Fitting a nanobody to ribosomal protein L29

An arginine projected from one helix of the target, 50S ribosomal protein L29 from Thermococcaceae, and three residues of the starting nanobody's CDR3 loop gathered around it. Arginine offers a binder both a charged tip and a long carbon stem, and the surrounding site likewise mixed charged and nonpolar surfaces. Every structure and binding outcome described here came from computational prediction, and none was measured.

Target sequence: MELDLLLKRLTVVRRRKEALLLEEARLARMMKQKKLKNASLMRIVKREKEMVLREEARIVRFLRQVKA

Starting nanobody: EVQLVESGGGVVQPGGSLRLSCAASGFTISEYFMYWYRQAAGIERELIASITSFGATDYVDSVKGRFTISRDNSENTMYLQMNSLRAEDTGLYYCAKPNPEVPPDDGDDDDDDYVWGQGTLVTVSS

Predicted starting complex, target first:
Amino acid sequence: MELDLLLKRLTVVRRRKEALLLEEARLARMMKQKKLKNASLMRIVKREKEMVLREEARIVRFLRQVKA
Amino acid sequence: EVQLVESGGGVVQPGGSLRLSCAASGFTISEYFMYWYRQAAGIERELIASITSFGATDYVDSVKGRFTISRDNSENTMYLQMNSLRAEDTGLYYCAKPNPEVPPDDGDDDDDDYVWGQGTLVTVSS
Repeated sequence: MELDLLLKRLTVVRRRKEALLLEEARLARMMKQKKLKNASLMRIVKREKEMVLREEARIVRFLRQVKA
Repeated sequence: EVQLVESGGGVVQPGGSLRLSCAASGFTISEYFMYWYRQAAGIERELIASITSFGATDYVDSVKGRFTISRDNSENTMYLQMNSLRAEDTGLYYCAKPNPEVPPDDGDDDDDDYVWGQGTLVTVSS
């Protein structure tokens, strides 16, 4: 049960990571095209990406400890 | 079917307030970045406010401190509270959702990148 919950959490976190990467790419394209001039939104997206990457790494480390 | 319906626009005097609503159906608003855009006559749509899936908010300088984006997940509705309205705020206001079926690297215009509502008109005049 705890392993199953960890695997479900990892799936959710990875979906969130994928969505953030996609939106980061979209916003970067808009900045390159000069359709978006506000750098603060990109900073927020990058911070949220870092949060998601840290959570993914934490779960993966936990799974390695359980499986070892 | 994915739909966005804006409402709450109207005629208001300078210094006044309006609250816009964006009722969403066919998807869960808290799972996506959501945006408010506005369009004045003869000008391209301008991004003015954003709310991330984590709930962080961002604004362009021209509206910062006057406009507040929020959402009510139980009603699947996003809001824009507009205070201290000015004549330059006049325009059509649109909410927007990313279109997950359009990859950002195809090089096309941002019209295909988002799902848009019909817009709600805000007129600020004395």

Residues were numbered sequentially along each chain, without an antibody numbering scheme. Each mutant was made from the running best, initially the starting nanobody.

The first change evaluated was G107D, and the mutant was predicted to bind about as tightly as the running best. This CDR3 glycine had only grazed target R29, and aspartate found no stable partner despite its complementary charge. The change was set aside.

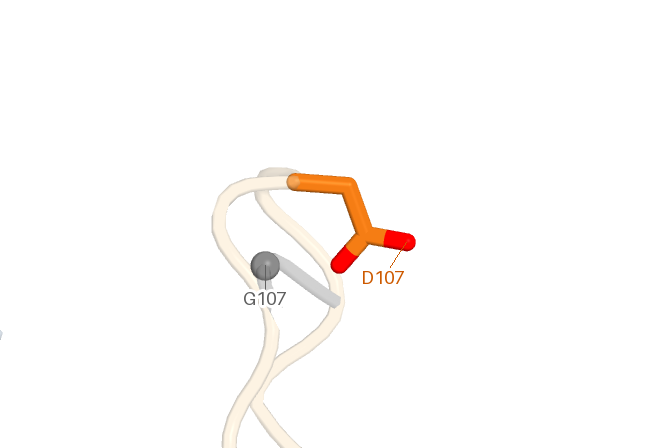
G107D, with the old binder laid onto the new pose, is shown in gray (old) and orange (new), with no target residue, blue in other close-ups, near enough to draw. In every panel, a dashed line is a polar contact in that particular model; the discussion ignores those that don't recur across predictions.

In a phrase, the prediction for P98R was far worse. The CDR3 proline had lightly touched target E23 and R26, and with arginine the nanobody could not be placed reliably. A long positive side chain may have suited the neighborhood of R26 poorly, or the loop may have needed proline's rigidity.

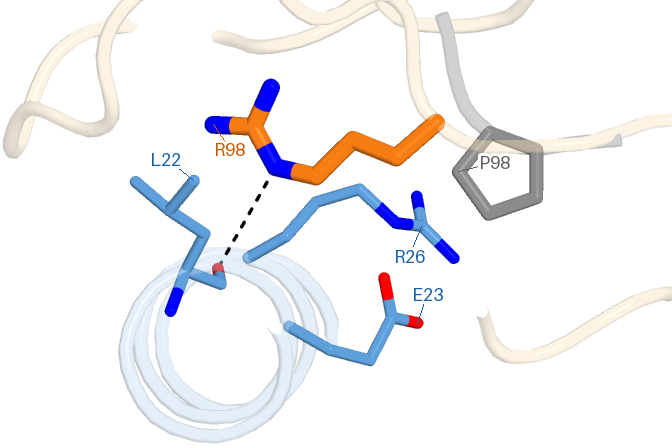
P98R is shown with target L22, E23 and R26.

The Y114L mutant was expected to bind about as well as the running best. In CDR3, tyrosine had rested against target R26 and M30, whereas leucine kept only R26. A smaller nonpolar group apparently sufficed but offered no advantage, so tyrosine stayed.

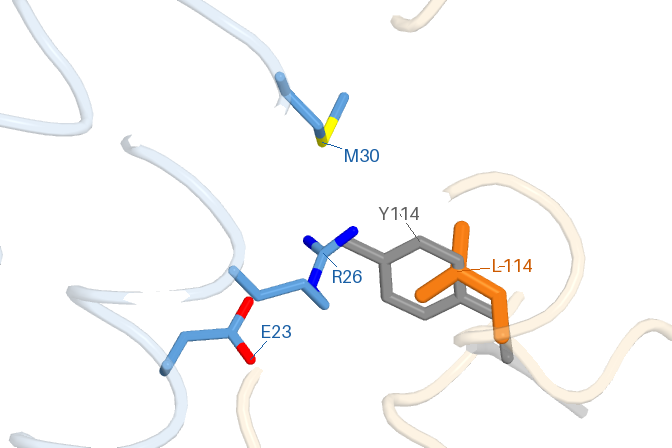
Y114L is shown with target E23, R26 and M30.

Next came Y35K, which gave a predicted looser binder. The CDR1 tyrosine's hydrogen bond to target E23 became a salt bridge, while binder F33 lost target L20 and gained L41, and binder D58 lost some contact with target N38 and S40. The new charge pair seemingly did not repay the loss of the ring and these rearrangements.

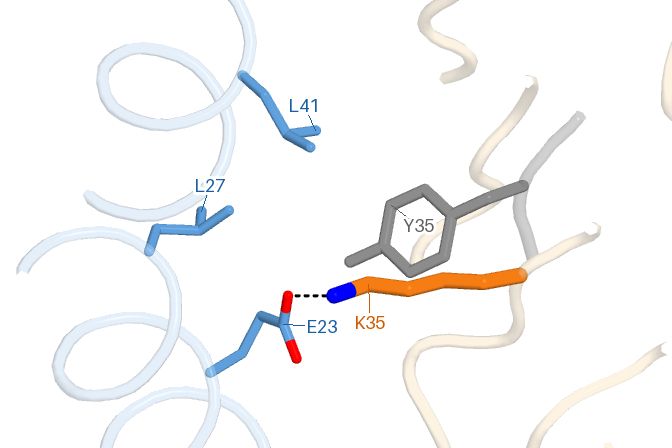
Y35K is shown with target E23, L27 and L41.

The computed verdict on T52K was much worse. Threonine in CDR2 had both packed against and hydrogen-bonded to target E48, and the lysine mutant had no dependable binding pose. Although lysine complements glutamate in charge, it was probably too long for this position.

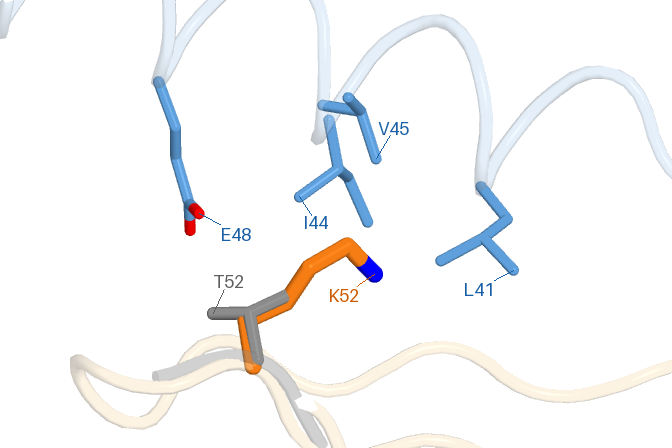
T52K, laid onto the earlier design's pose, is shown with target L41, I44, V45 and E48.

The P98T mutant was predicted to bind less well. Where proline had only brushed target E23 and R26, threonine hydrogen-bonded to E23 and lay against L22. A poorer result despite added contacts suggested that proline mattered for the shape of the loop.

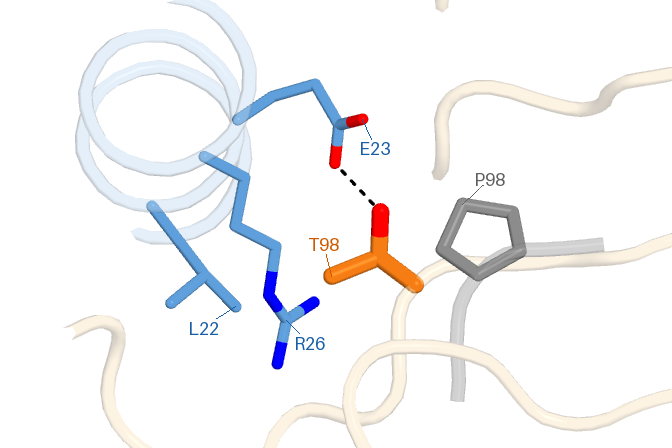
P98T is shown with target L22, E23 and R26.

G107D and D113W were evaluated together, and the result was a predicted tighter binder. Binder D107 again had no lasting contact. At CDR3 position 113, tryptophan gave up aspartate's salt bridges to target R26 and R29, kept the backbone hydrogen bond to R26, and extended the packing from R26 to R29 and M30. Binder Y114 also gained a hydrogen bond to target E23. Since G107D alone had been neutral, the gain probably came from tryptophan, whose broad ring suits arginine and methionine side chains. Both changes were carried forward.

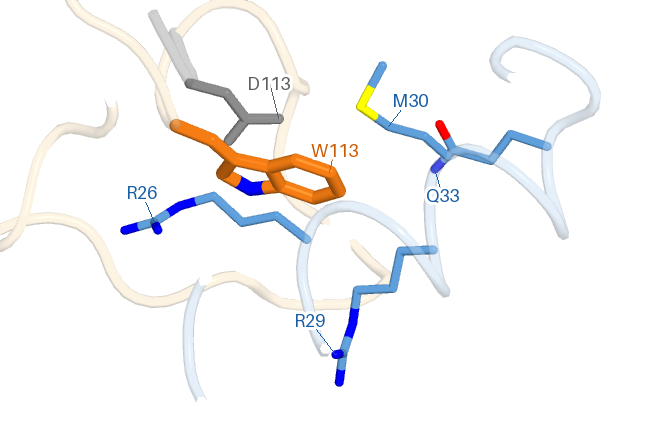
D113W is shown with target R26, R29, M30 and Q33.

In a word, the prediction for Y32N was better. Neither residue at this CDR1 position made steady contact with the target, so direct contacts did not explain the gain. The backbone of binder V102 acquired a hydrogen bond to target R26, which hinted at an indirect effect on CDR3. This mutant became the running best.

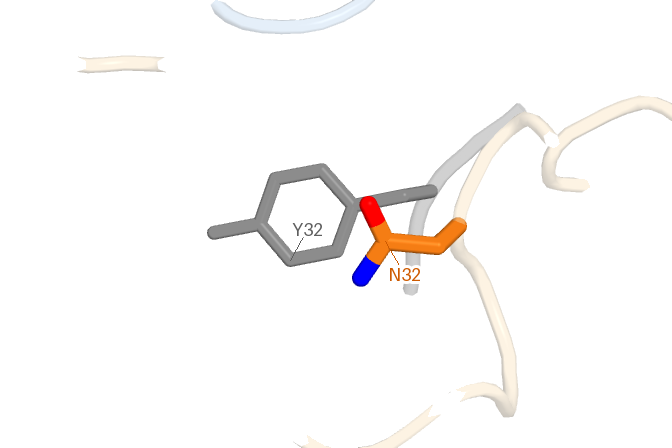
Y32N is shown with no target residue close enough to draw.

The mutant combining F33Y and F54W was expected to bind far more weakly. F33 in CDR1 had nestled against target L20, E23 and V45, and F54 in CDR2 against R16, E48, M51 and V52. With both rings enlarged and more polar, no trustworthy pose emerged. Crowding was plausible, but neither change could be blamed individually.

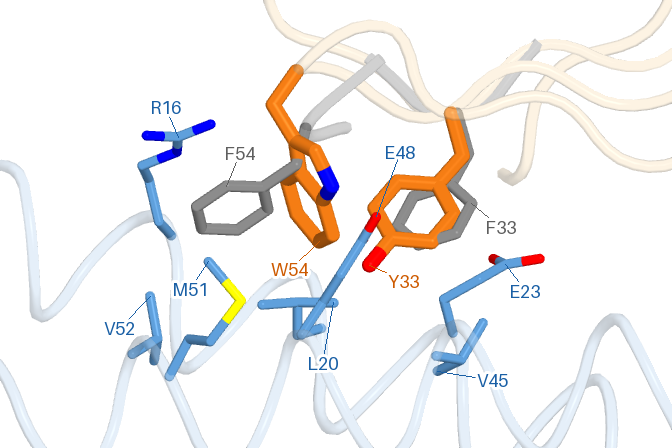
F33Y and F54W, laid onto the earlier design's pose, are shown with target R16, L20, E23, V45, E48, M51 and V52.

When S53I was evaluated, the modelled binding was tighter than that of the running best. The CDR2 serine had made a backbone hydrogen bond to target R16. Isoleucine packed against that arginine instead, while binder F54 lost contact with it. A branched nonpolar side chain likely suited the arginine's stem, and the change was kept.

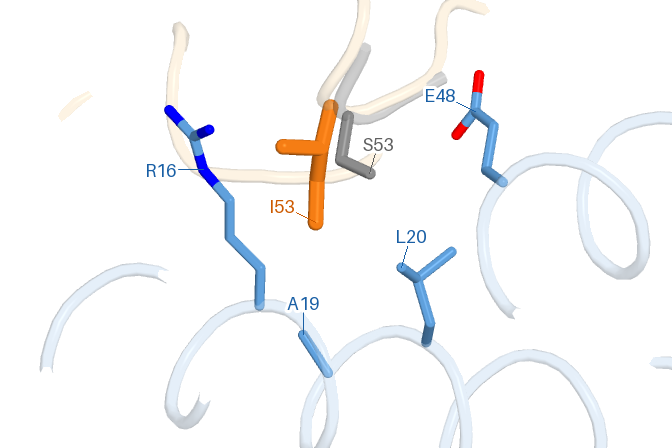
S53I is shown with target R16, A19, L20 and E48.

The predicted effect of P100M was, in a word, neutral. The CDR3 proline had skimmed target R26, and methionine reached E18, A19 and L22. However, binder V102 lost its backbone hydrogen bond to target R26, perhaps cancelling the benefit. Proline was retained.

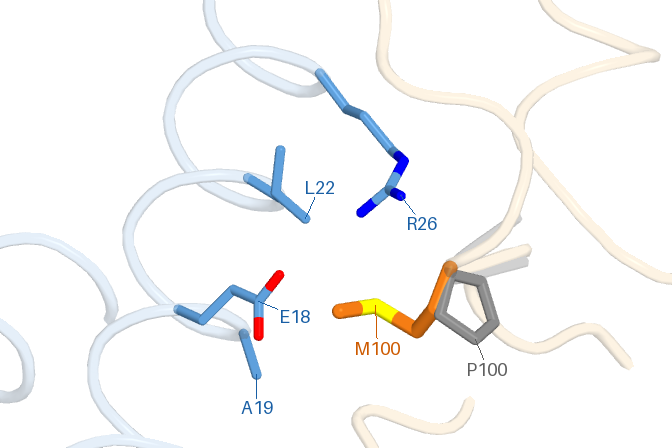
P100M is shown with target E18, A19, L22 and R26.

The P98N mutant was computed to bind worse. Asparagine touched target E23 and R26 as faintly as proline had, so these contacts did not account for the decline. Arginine, threonine and asparagine had now all fallen short here, consistent with a need for proline's constrained backbone.

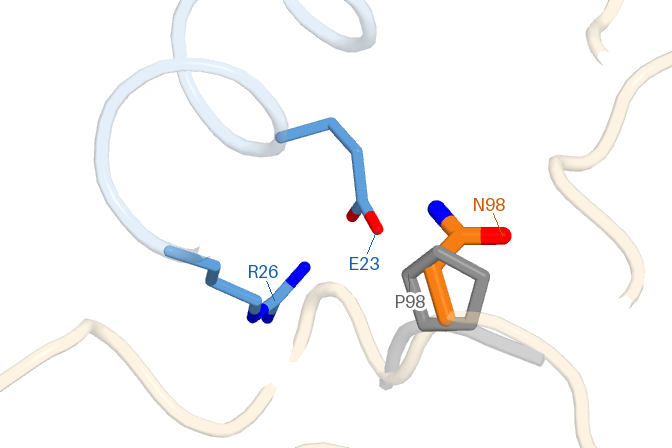
P98N is shown with target E23 and R26.

Evaluation of D110L gave a binder predicted to be about as tight as the running best. The CDR3 aspartate had formed a salt bridge with K35 in a target loop, whereas leucine leaned on target M30. The exchange of a charge pair for nonpolar packing appeared roughly even, and aspartate stayed.

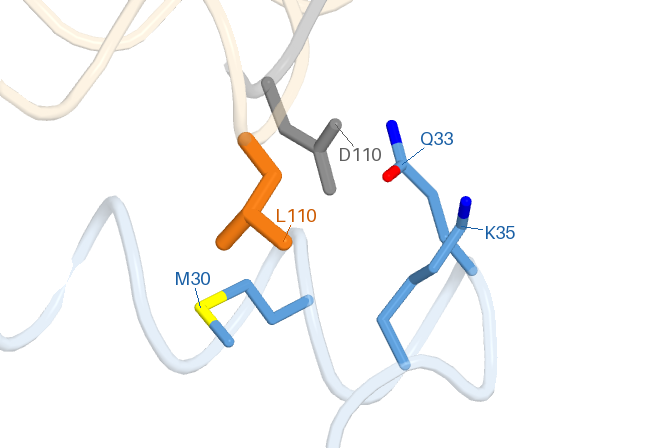
D110L is shown with target M30, Q33 and K35.

Put briefly, the prediction for F33S was far worse. Phenylalanine had covered target L20, E23 and V45, but serine hydrogen-bonded to R16 and E48 in a shifted pose, and binder Y35 lost its hold on target E23. The ring had probably anchored the nanobody on a nonpolar patch that a small polar residue could not fill.

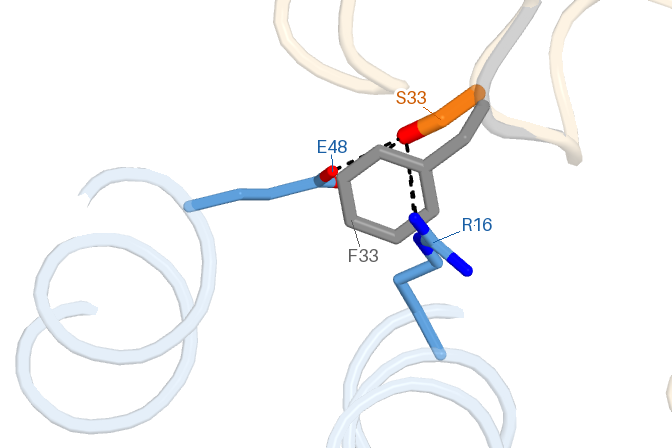
F33S, with the old binder laid onto the new pose, is shown with target R16 and E48.

The T52Q mutant was predicted to bind much less well. Glutamine lay against target I44 and E48 but lacked threonine's hydrogen bond to E48. Binder F33 also lost target V45, and binder S50 lost target L41, suggesting that the longer side chain disturbed its neighbors' fit.

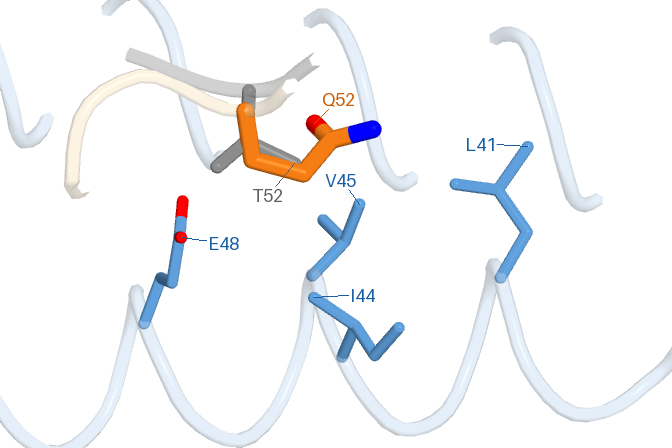
T52Q is shown with target L41, I44, V45 and E48.

With T52N, the resulting binder was expected to be far looser than the running best. Asparagine lost threonine's contacts with target E48 and scarcely reached M51. The pose moved, and binder F33 left target E23 and V45. Together with the lysine and glutamine results, this implied that polarity was insufficient without threonine's compact, branched shape and hydroxyl.

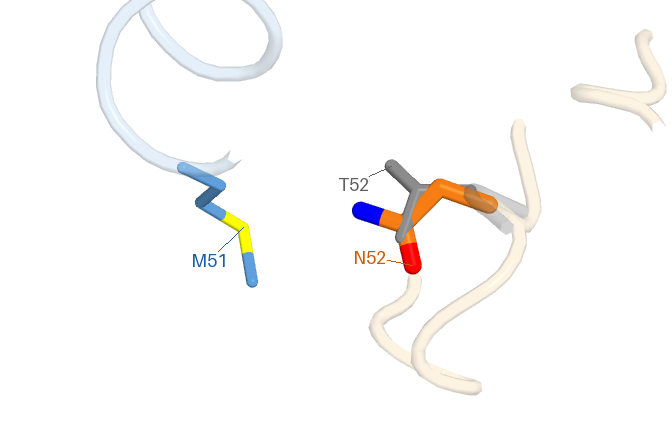
T52N, with the old binder laid onto the new pose, is shown with target M51.

For F54W combined with Y114I, the computed verdict was far worse. Binder F54 had rested on target E48 and V52, while binder Y114 had hydrogen-bonded to target E23 and packed against R26 and M30. The mutant could not be positioned with confidence. F54W had now appeared in two poor pairs, which made it suspect, but it was never tested alone.

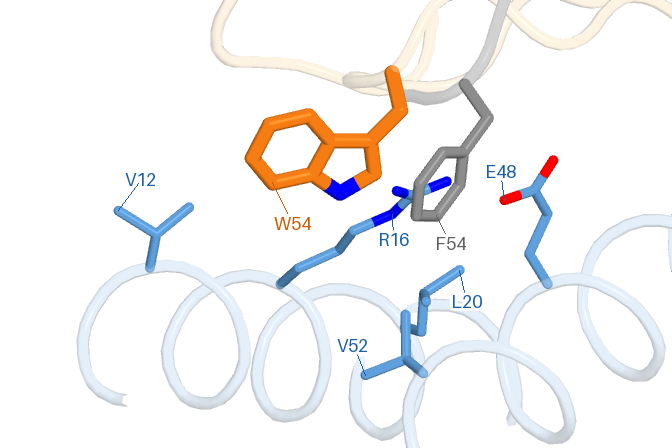
F54W is shown with target V12, R16, L20, E48 and V52.

The best design overall carried Y32N, S53I, G107D and D113W. It was predicted to bind far better than the starting nanobody, with a confidently modelled interface.

Final nanobody: EVQLVESGGGVVQPGGSLRLSCAASGFTISENFMYWYRQAAGIERELIASITIFGATDYVDSVKGRFTISRDNSENTMYLQMNSLRAEDTGLYYCAKPNPEVPPDDDDDDDDWYVWGQGTLVTVSS

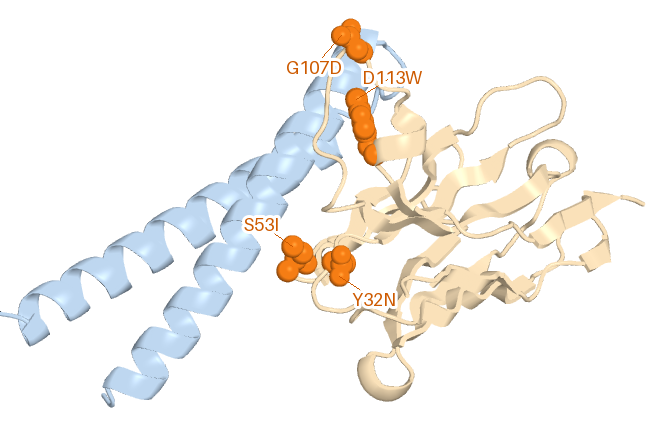
The whole final complex is shown with the target in pale blue, the binder in pale orange and the side chains that differ from the start as orange spheres.

For this target, the predictions favored nonpolar packing against its arginines, with binder I53 on target R16 and binder W113 across target R26, R29 and M30. Binder P104 and Y114 added packing around target R26, which also took backbone hydrogen bonds from CDR3. The favored partners for the target's glutamates were neutral hydroxyl groups, from binder T52 for E48 and from binder Y35 and Y114 for E23. Phenylalanine at binder position 33 suited the patch formed by target L20 and V45. The best design also kept F54 against target E48 and V52, and D58 hydrogen-bonded to target N38 and S40. Binder N32 and P98 were preferred despite little direct contact.

The predictions disfavored lysine at binder positions 35 and 52, amides in place of T52, a small polar residue at 33 and every replacement tried for P98. They also disfavored tryptophan at 54 in combination with either F33Y or Y114I. An added hydrogen bond or charge pair did not help when it came at the expense of a side chain whose shape already seemed to fit.